Side-chain changes in a nanobody against an anti-sigma factor antagonist

An arginine stands out midway along a helix of the target, an anti-sigma factor antagonist from Eubacteriales, among a mix of hydrophobic and charged neighbours. The binder is a nanobody modelled against this helix. All structures and outcomes here are computed predictions, and no binding has been measured.

Target sequence: MENNTTISIAKDFTVDEVAVFRLEINKLIEKGQRNFTFDFSKCDFIDSTGLGALVAIYKKCVEKSGTIKLKALKPEVEKLFKLTRLDKVFEINP

Starting nanobody: EVQLVESGGGLVQPGGSLRLSCAASGFTSSSDYDGWFRQAPGQEREFVAAIDYSGDFADYSDSAEGRFTISRDNAKNTVYLQMNSLKPEDTGVYFCARLQPRGGYSYRSVWGQGTQVTVSS

Predicted complex (target, then binder):
Amino acid sequence: MENNTTISIAKDFTVDEVAVFRLEINKLIEKGQRNFTFDFSKCDFIDSTGLGALVAIYKKCVEKSGTIKLKALKPEVEKLFKLTRLDKVFEINP
Amino acid sequence: EVQLVESGGGLVQPGGSLRLSCAASGFTSSSDYDGWFRQAPGQEREFVAAIDYSGDFADYSDSAEGRFTISRDNAKNTVYLQMNSLKPEDTGVYFCARLQPRGGYSYRSVWGQGTQVTVSS
Repeated sequence: MENNTTISIAKDFTVDEVAVFRLEINKLIEKGQRNFTFDFSKCDFIDSTGLGALVAIYKKCVEKSGTIKLKALKPEVEKLFKLTRLDKVFEINP
Repeated sequence: EVQLVESGGGLVQPGGSLRLSCAASGFTSSSDYDGWFRQAPGQEREFVAAIDYSGDFADYSDSAEGRFTISRDNAKNTVYLQMNSLKPEDTGVYFCARLQPRGGYSYRSVWGQGTQVTVSS
């Protein structure tokens, strides 16, 4: 089983995408996945619902001794992470 | 075409319980997901709970975890939200949504009209 699972974040990451995303990641965790990379290269927009989903998944991964890494945030999305101080919670890579 | 109708909302005291129903009409695919969302006046619509077609996997917001239960009855094409230990901050319009795949990690949502839940003494 892969030690790291990479998931591509949709162009918009808001209420429509969040419910399925949370549920799909939870399924992977139940199947034994523990380490995730979320690729934001296609993501143009995220709102408070999307940020909340990432926090909820982070908490679940940490409870299971897993990790979450974010990569390729576009400038507008990165600004939102800094404003909310989530850049201090998540490991963010290029 | 899928249509969704919520019911079961109402006025309840803090600590009370309500059971919301979401009746779906039209075609249902085994790749579809269902969710409950809520919106308080002046607030953005927020995620409450989601369930996959099989009913085996469910997820909840932090505010719902431990108090709310999403379930489904595929024979009745109906999704439920059991809400216990209700608080004034749970007040809002509750919407169910059918989340249909569009390809990749994208989904489109079909929404019901909503049902009002008011938690007040």

Numbering runs sequentially along each chain and follows no antibody scheme. At the start, that arginine, target R22, forms a salt bridge with binder D59 in CDR2, one of the nanobody's three variable loops. Every change is made in the binder, and each mutant is built on and compared with the running best, initially the starting nanobody.

Problem 1. What does removing a hydroxyl from CDR3 with S106A do?

Solution. Predicted affinity is essentially unchanged, so serine stays. Serine only grazes target A10, and alanine grazes A10 and E17, which suggests the hydroxyl contributes little.

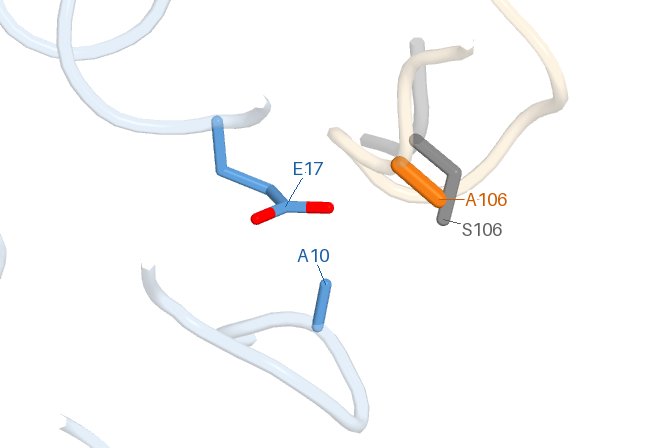
S106A is shown near target A10 and E17, with the old side chain gray, the new one orange and target residues blue. In every panel, a dashed line is a polar contact in that particular model; the description keeps to bonds found in a majority of the models.

Problem 2. How does a mutant fare with F57A in CDR2 and S109R in CDR3?

Solution. It comes out behind in the prediction and is dropped. Binder F57 lies against target L23, K27 and E30, and binder S109 hydrogen-bonds to target D16. The mutant cannot be placed reliably, so its contacts are unknown. Either the lost ring or the bulky arginine could be responsible.

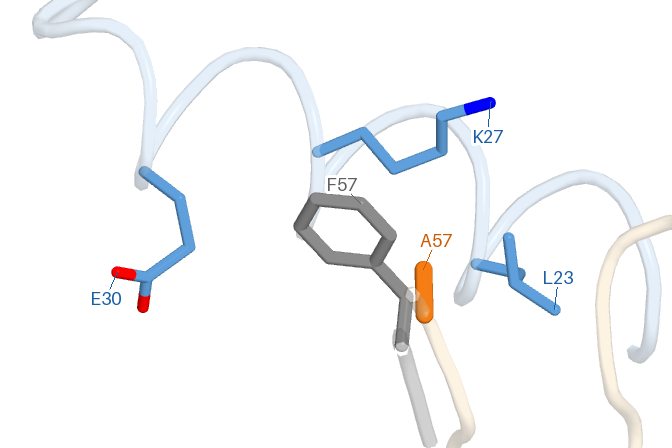
F57A is shown with target L23, K27 and E30.

Problem 3. What follows from L99K and S109N together in CDR3?

Solution. The mutant draws level in the prediction, and neither change is kept. Lysine preserves leucine's contact with target V20, probably through its long carbon chain, and hydrogen-bonds to the backbone of target D16. Asparagine bonds to D16 as serine does, and also to the backbone of target V15. Losses elsewhere, including binder Y107's contact with V20, may offset these gains.

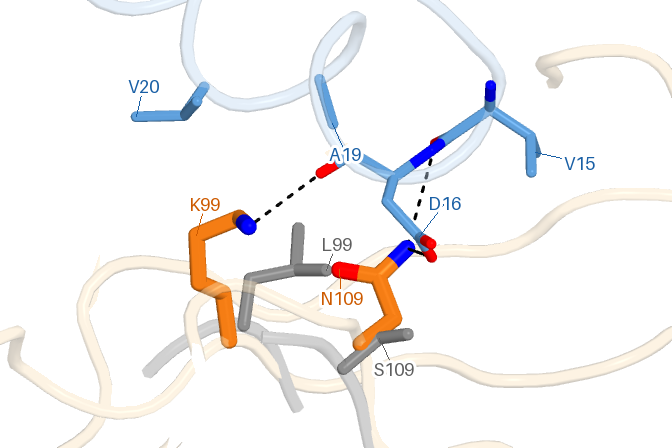
L99K and S109N are shown with target V15, D16, A19 and V20.

Problem 4. Y33F takes the hydroxyl off a CDR1 tyrosine. What is the effect?

Solution. Predicted affinity decreases, and the running best stands. The ring still rests against target V20, L23 and E24, but the hydrogen bond to E24 is gone. A large nonpolar ring may be a poor neighbour for a carboxylate when it offers no bond in return.

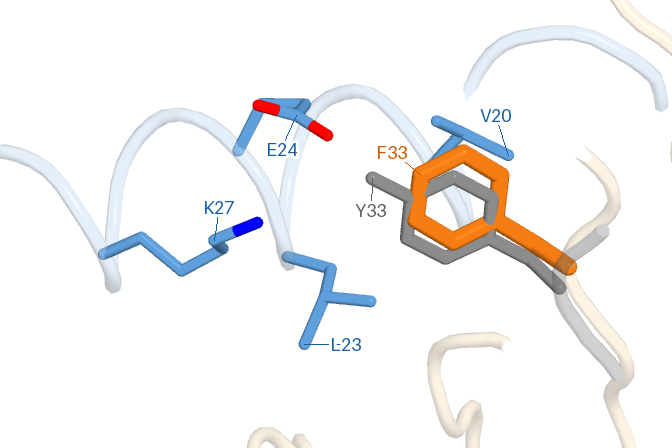
Y33F is shown with target V20, L23, E24 and K27.

Problem 5. What about Y33I, a branched aliphatic side chain at the same position?

Solution. Predicted affinity holds steady, and tyrosine stays. Isoleucine touches target V20 and L23 but leaves E24 altogether, while binder F47 gains contact with target V18 and binder L99 with target A19. The hydrogen bond to E24 therefore looks dispensable, and its loss alone cannot explain Y33F.

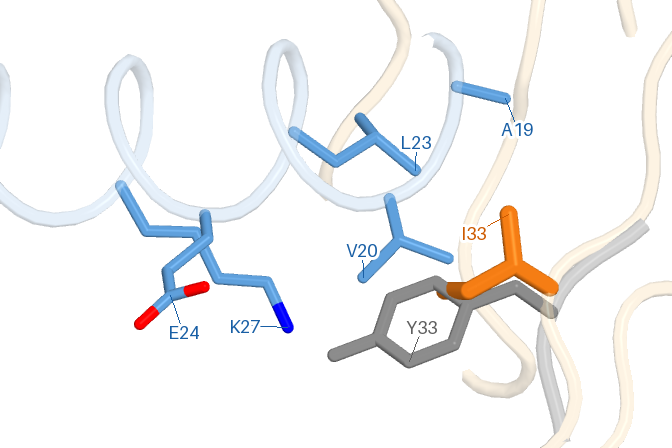
Y33I is shown with target A19, V20, L23, E24 and K27.

Problem 6. D59R reverses a charge in CDR2, and S109D adds one in CDR3. How does the pair do?

Solution. It falls far behind in the prediction and is discarded. No dependable complex emerges. In the running best, binder D59 pairs with target R22 and hydrogen-bonds to target N26, while binder S109 bonds to target D16. Each change would bring like charges together, so repulsion is plausible, though the two effects cannot be separated.

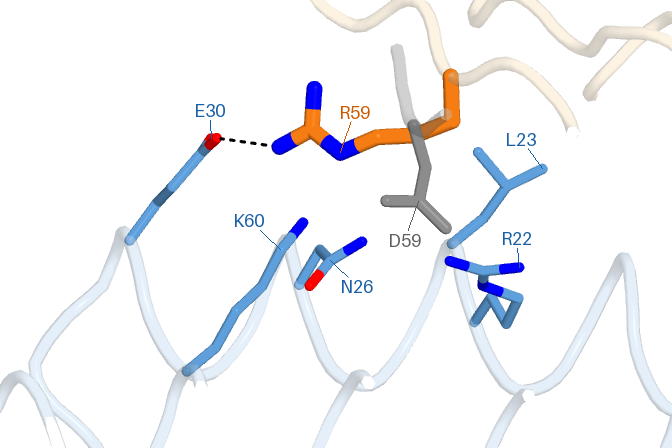
D59R is shown with target R22, L23, N26, E30 and K60.

Problem 7. Y105N trades a CDR3 ring for a small amide. What happens?

Solution. Predicted affinity increases, making this mutant the running best. Tyrosine leans on target I7, whereas asparagine hydrogen-bonds to the backbone of target S8 in the same strand. The backbone of binder Y107 also gains a bond to target E17. A short amide suits exposed backbone and may let the loop settle better.

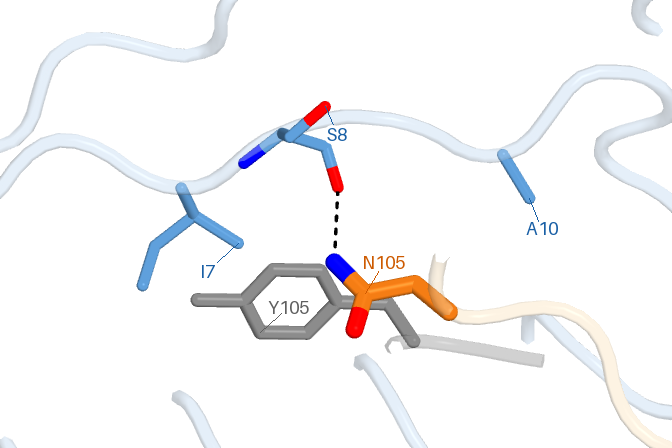
Y105N is shown with target I7, S8 and A10.

Problem 8. How does R108K, an exchange of positive residues in CDR3, compare?

Solution. The prediction is about the same, so arginine remains. It merely brushes target D16, and lysine makes no lasting contact, so little seems to be at stake in this swap.

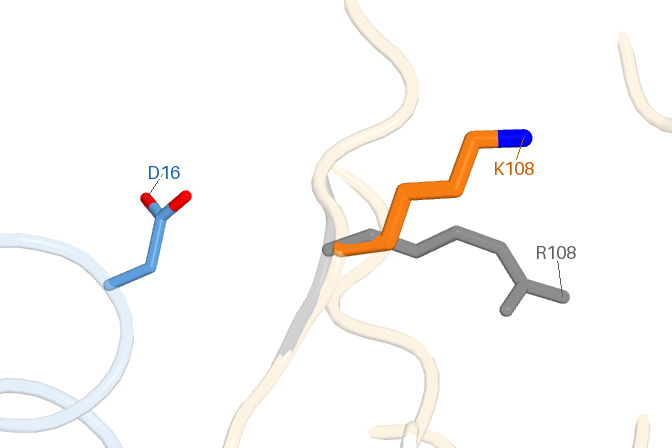
R108K is shown with target D16.

Problem 9. What comes of combining Y33N in CDR1 with S109A in CDR3?

Solution. The mutant comes out ahead in the prediction, and both changes join Y105N in the running best. Asparagine keeps contact with target L23 but gives up V20 and E24. Alanine sits against target D16 without serine's hydrogen bond. In the binder framework, F37 gains contact with target A19 and F47 with target V18. Smaller side chains may let the framework seat more closely, but neither change can be credited alone.

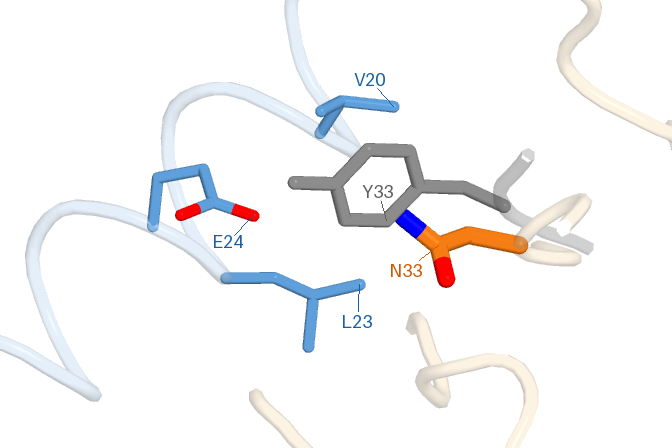
Y33N is shown with target V20, L23 and E24.

Problem 10. Where do Y107Q and A109V, both in CDR3, leave the design?

Solution. Predicted affinity decreases sharply, and both are rejected. Binder Y107 lies against target E17 and V20, with its backbone bonded to E17. Glutamine retains V20 but loses E17, while valine touches target D16 as alanine does. The bond from binder N105 to target S8 also disappears, suggesting that one or both changes unsettle the loop.

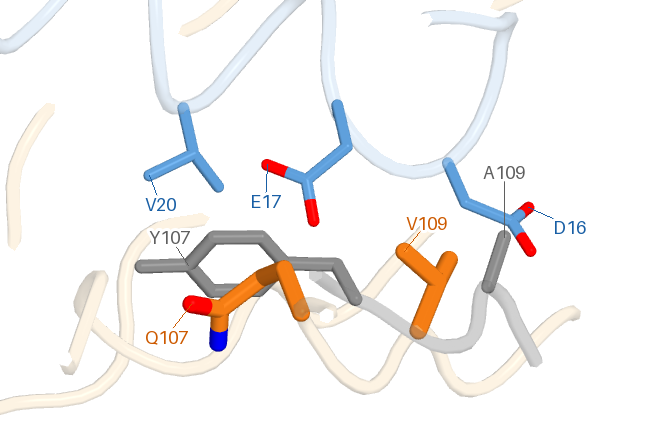
Y107Q and A109V are shown with target D16, E17 and V20.

Problem 11. What does Y107V do as a single change?

Solution. This mutant comes out behind in the prediction, so tyrosine stays. Valine preserves the contacts with target E17 and V20, including the backbone bond, and adds target D16, while binder L99 loses target A19. These contacts do not readily explain the decline, though valine may cover the patch less fully than a ring.

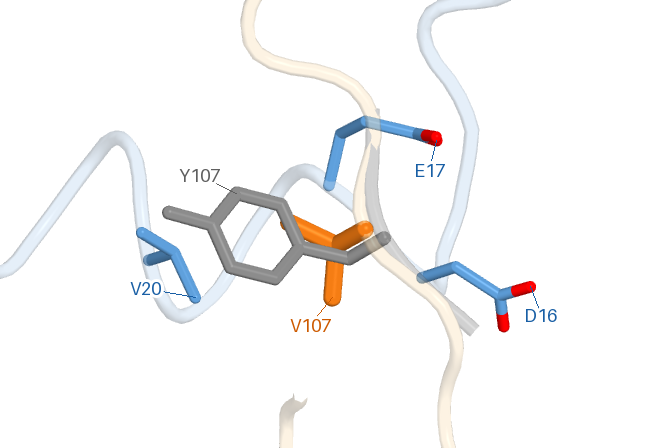
Y107V is shown with target D16, E17 and V20.

Problem 12. S106Y places an aromatic side chain in CDR3. What is the result?

Solution. There is a large decrease in predicted affinity, and serine is retained. Serine skims target A10, K11 and E17, whereas tyrosine presses against A10 and K11. Next door, binder Y107 loses its contact and backbone bond with E17 and hydrogen-bonds to target E24 instead. The added bulk appears to displace a more valuable neighbour.

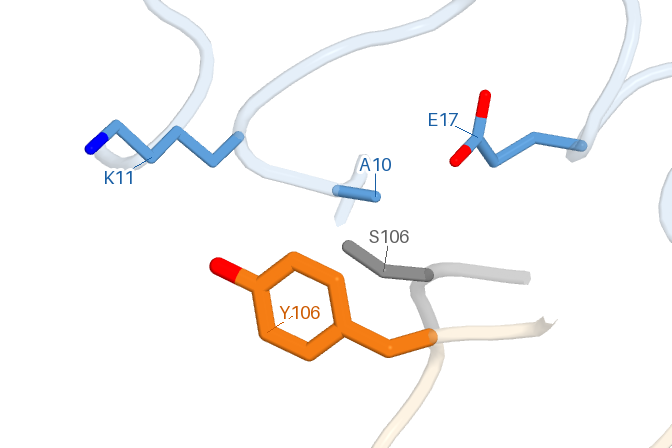
S106Y is shown with target A10, K11 and E17.

Problem 13. D52T removes a negative charge from CDR2. How does the mutant compare?

Solution. It comes out ahead in the prediction and becomes the running best. Aspartate forms a salt bridge with target K27, while threonine, which carries a methyl group, meets target L23. Binder D56 takes over the bridge to K27, and binder F57 gains contact with target L23 and N26. This closer fit along the helix seems to outweigh the salt bridges lost from binder D59 and D62 to target K60 and K59, respectively.

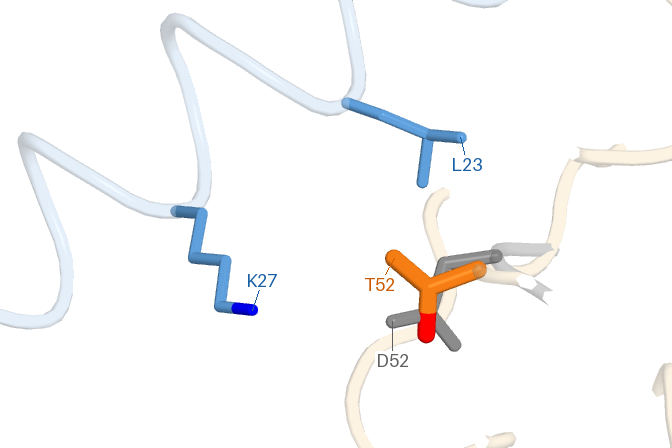
D52T is shown with target L23 and K27.

Problem 14. What happens when D56I makes a nearby CDR2 position hydrophobic?

Solution. Predicted affinity decreases, and the change is dropped. Isoleucine cannot replace aspartate's salt bridge with target K27 and finds no stable partner. Binder F57 also slips away from target L23 and N26, so the bridge may help hold the loop against the helix.

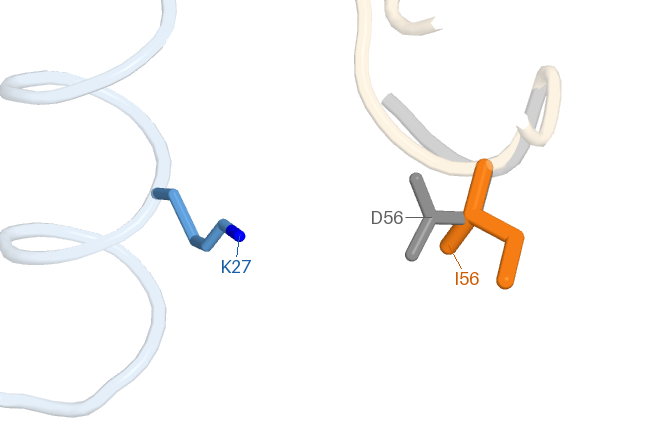
D56I is shown with target K27.

Problem 15. Y107S leaves a hydroxyl but no ring at this CDR3 position. What follows?

Solution. The mutant lands far behind in the prediction and is set aside. Serine keeps the backbone bond to target E17 and adds hydrogen bonds to E17 and the backbone of target D16. However, tyrosine's packing against E17 and target V20 is lost, as is the bond from binder N105 to target S8. Given valine's milder decline, nonpolar surface seems to matter more here than extra hydrogen bonds.

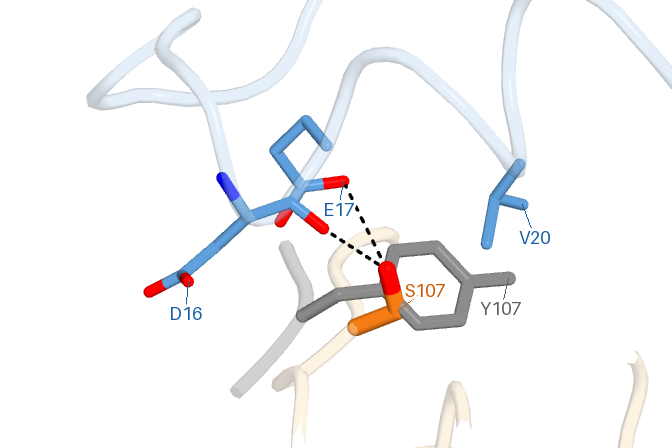
Y107S is shown with target D16, E17 and V20.

Problem 16. What is the effect of F57D, which turns a CDR2 ring into an acid?

Solution. Predicted affinity decreases steeply, so phenylalanine stays. Its ring spans target L23, N26, K27 and E30, and the mutant has no trustworthy placement. Aspartate presumably gives up that broad contact while bringing a negative charge near E30.

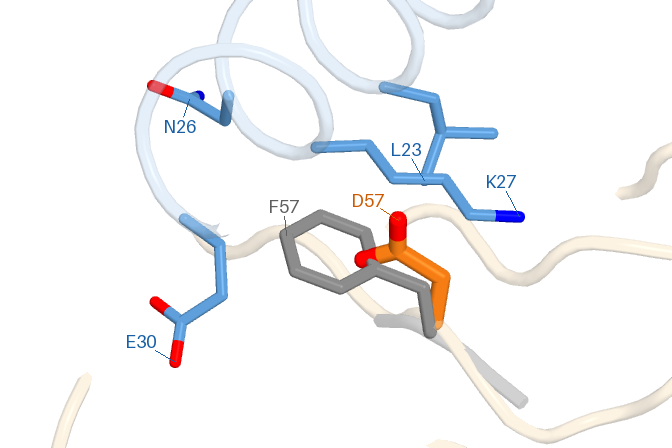
F57D is laid onto the earlier design's pose, with target L23, N26, K27 and E30.

Problem 17. How does D56Y, an acid-to-aromatic change in CDR2, fare?

Solution. It comes out behind in the prediction and is not kept. Like isoleucine, tyrosine forfeits the bridge to target K27 without settling on the target, and binder F57 again loses target L23 and N26. Binder D59 regains its bridge to target K60, which apparently does not compensate.

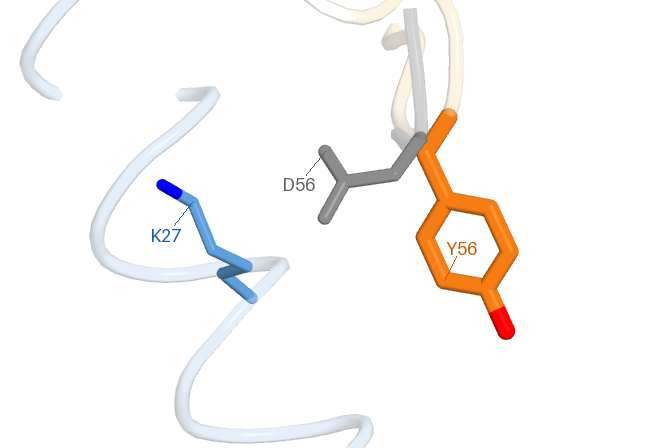
D56Y is shown with target K27.

Problem 18. What do D56E in CDR2 and S106F in CDR3 do together?

Solution. Predicted affinity decreases greatly, leaving the running best in place. Neither new side chain holds a contact with the target. Glutamate fails to keep the bridge to target K27 despite its charge, binder F57 loses target L23 and N26, and binder Y107 loses its backbone bond to target E17. These losses echo earlier changes at both positions, so both may contribute.

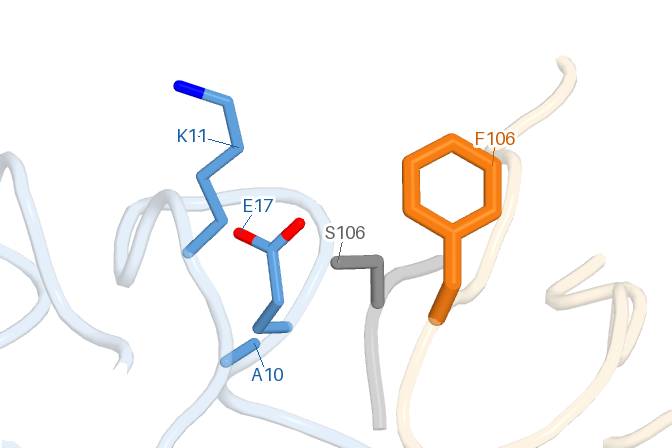
S106F is shown with target A10, K11 and E17.

The best design overall carries Y33N, D52T, Y105N and S109A, and it comes out far ahead of the start in the prediction, with a confidently modelled interface.

Final nanobody: EVQLVESGGGLVQPGGSLRLSCAASGFTSSSDNDGWFRQAPGQEREFVAAITYSGDFADYSDSAEGRFTISRDNAKNTVYLQMNSLKPEDTGVYFCARLQPRGGNSYRAVWGQGTQVTVSS

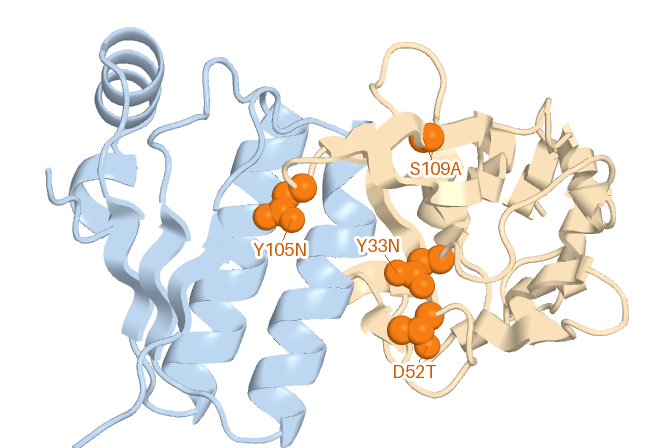
The whole final complex is shown with the target pale blue, the binder pale orange and the side chains that differ from the start as orange spheres.

The predictions favor a binder that covers the nonpolar face of the target helix and pairs with the charges beside it. Binder F57 spans target L23 and its neighbours, and binder Y107 covers target E17 and V20, with an aromatic ring preferred at both. Aspartate is favored at binder position 56, opposite target K27, once position 52 is threonine. Binder D59 complements target R22, although it is never changed alone. Binder F37, F47 and W111 cover target V15, V18 and A19 in the model, but their importance is untested.

Around this core, the predictions favor compact binder side chains: threonine at 52 against target L23, asparagine at 105 beside the target strand, serine or alanine at 106, and asparagine at 33 together with alanine at 109. They disfavor bulk at 106, small or polar replacements for the rings at 57 and 107, large uncharged residues at 56, phenylalanine at 33 and, more tentatively, like charges facing target R22 and D16.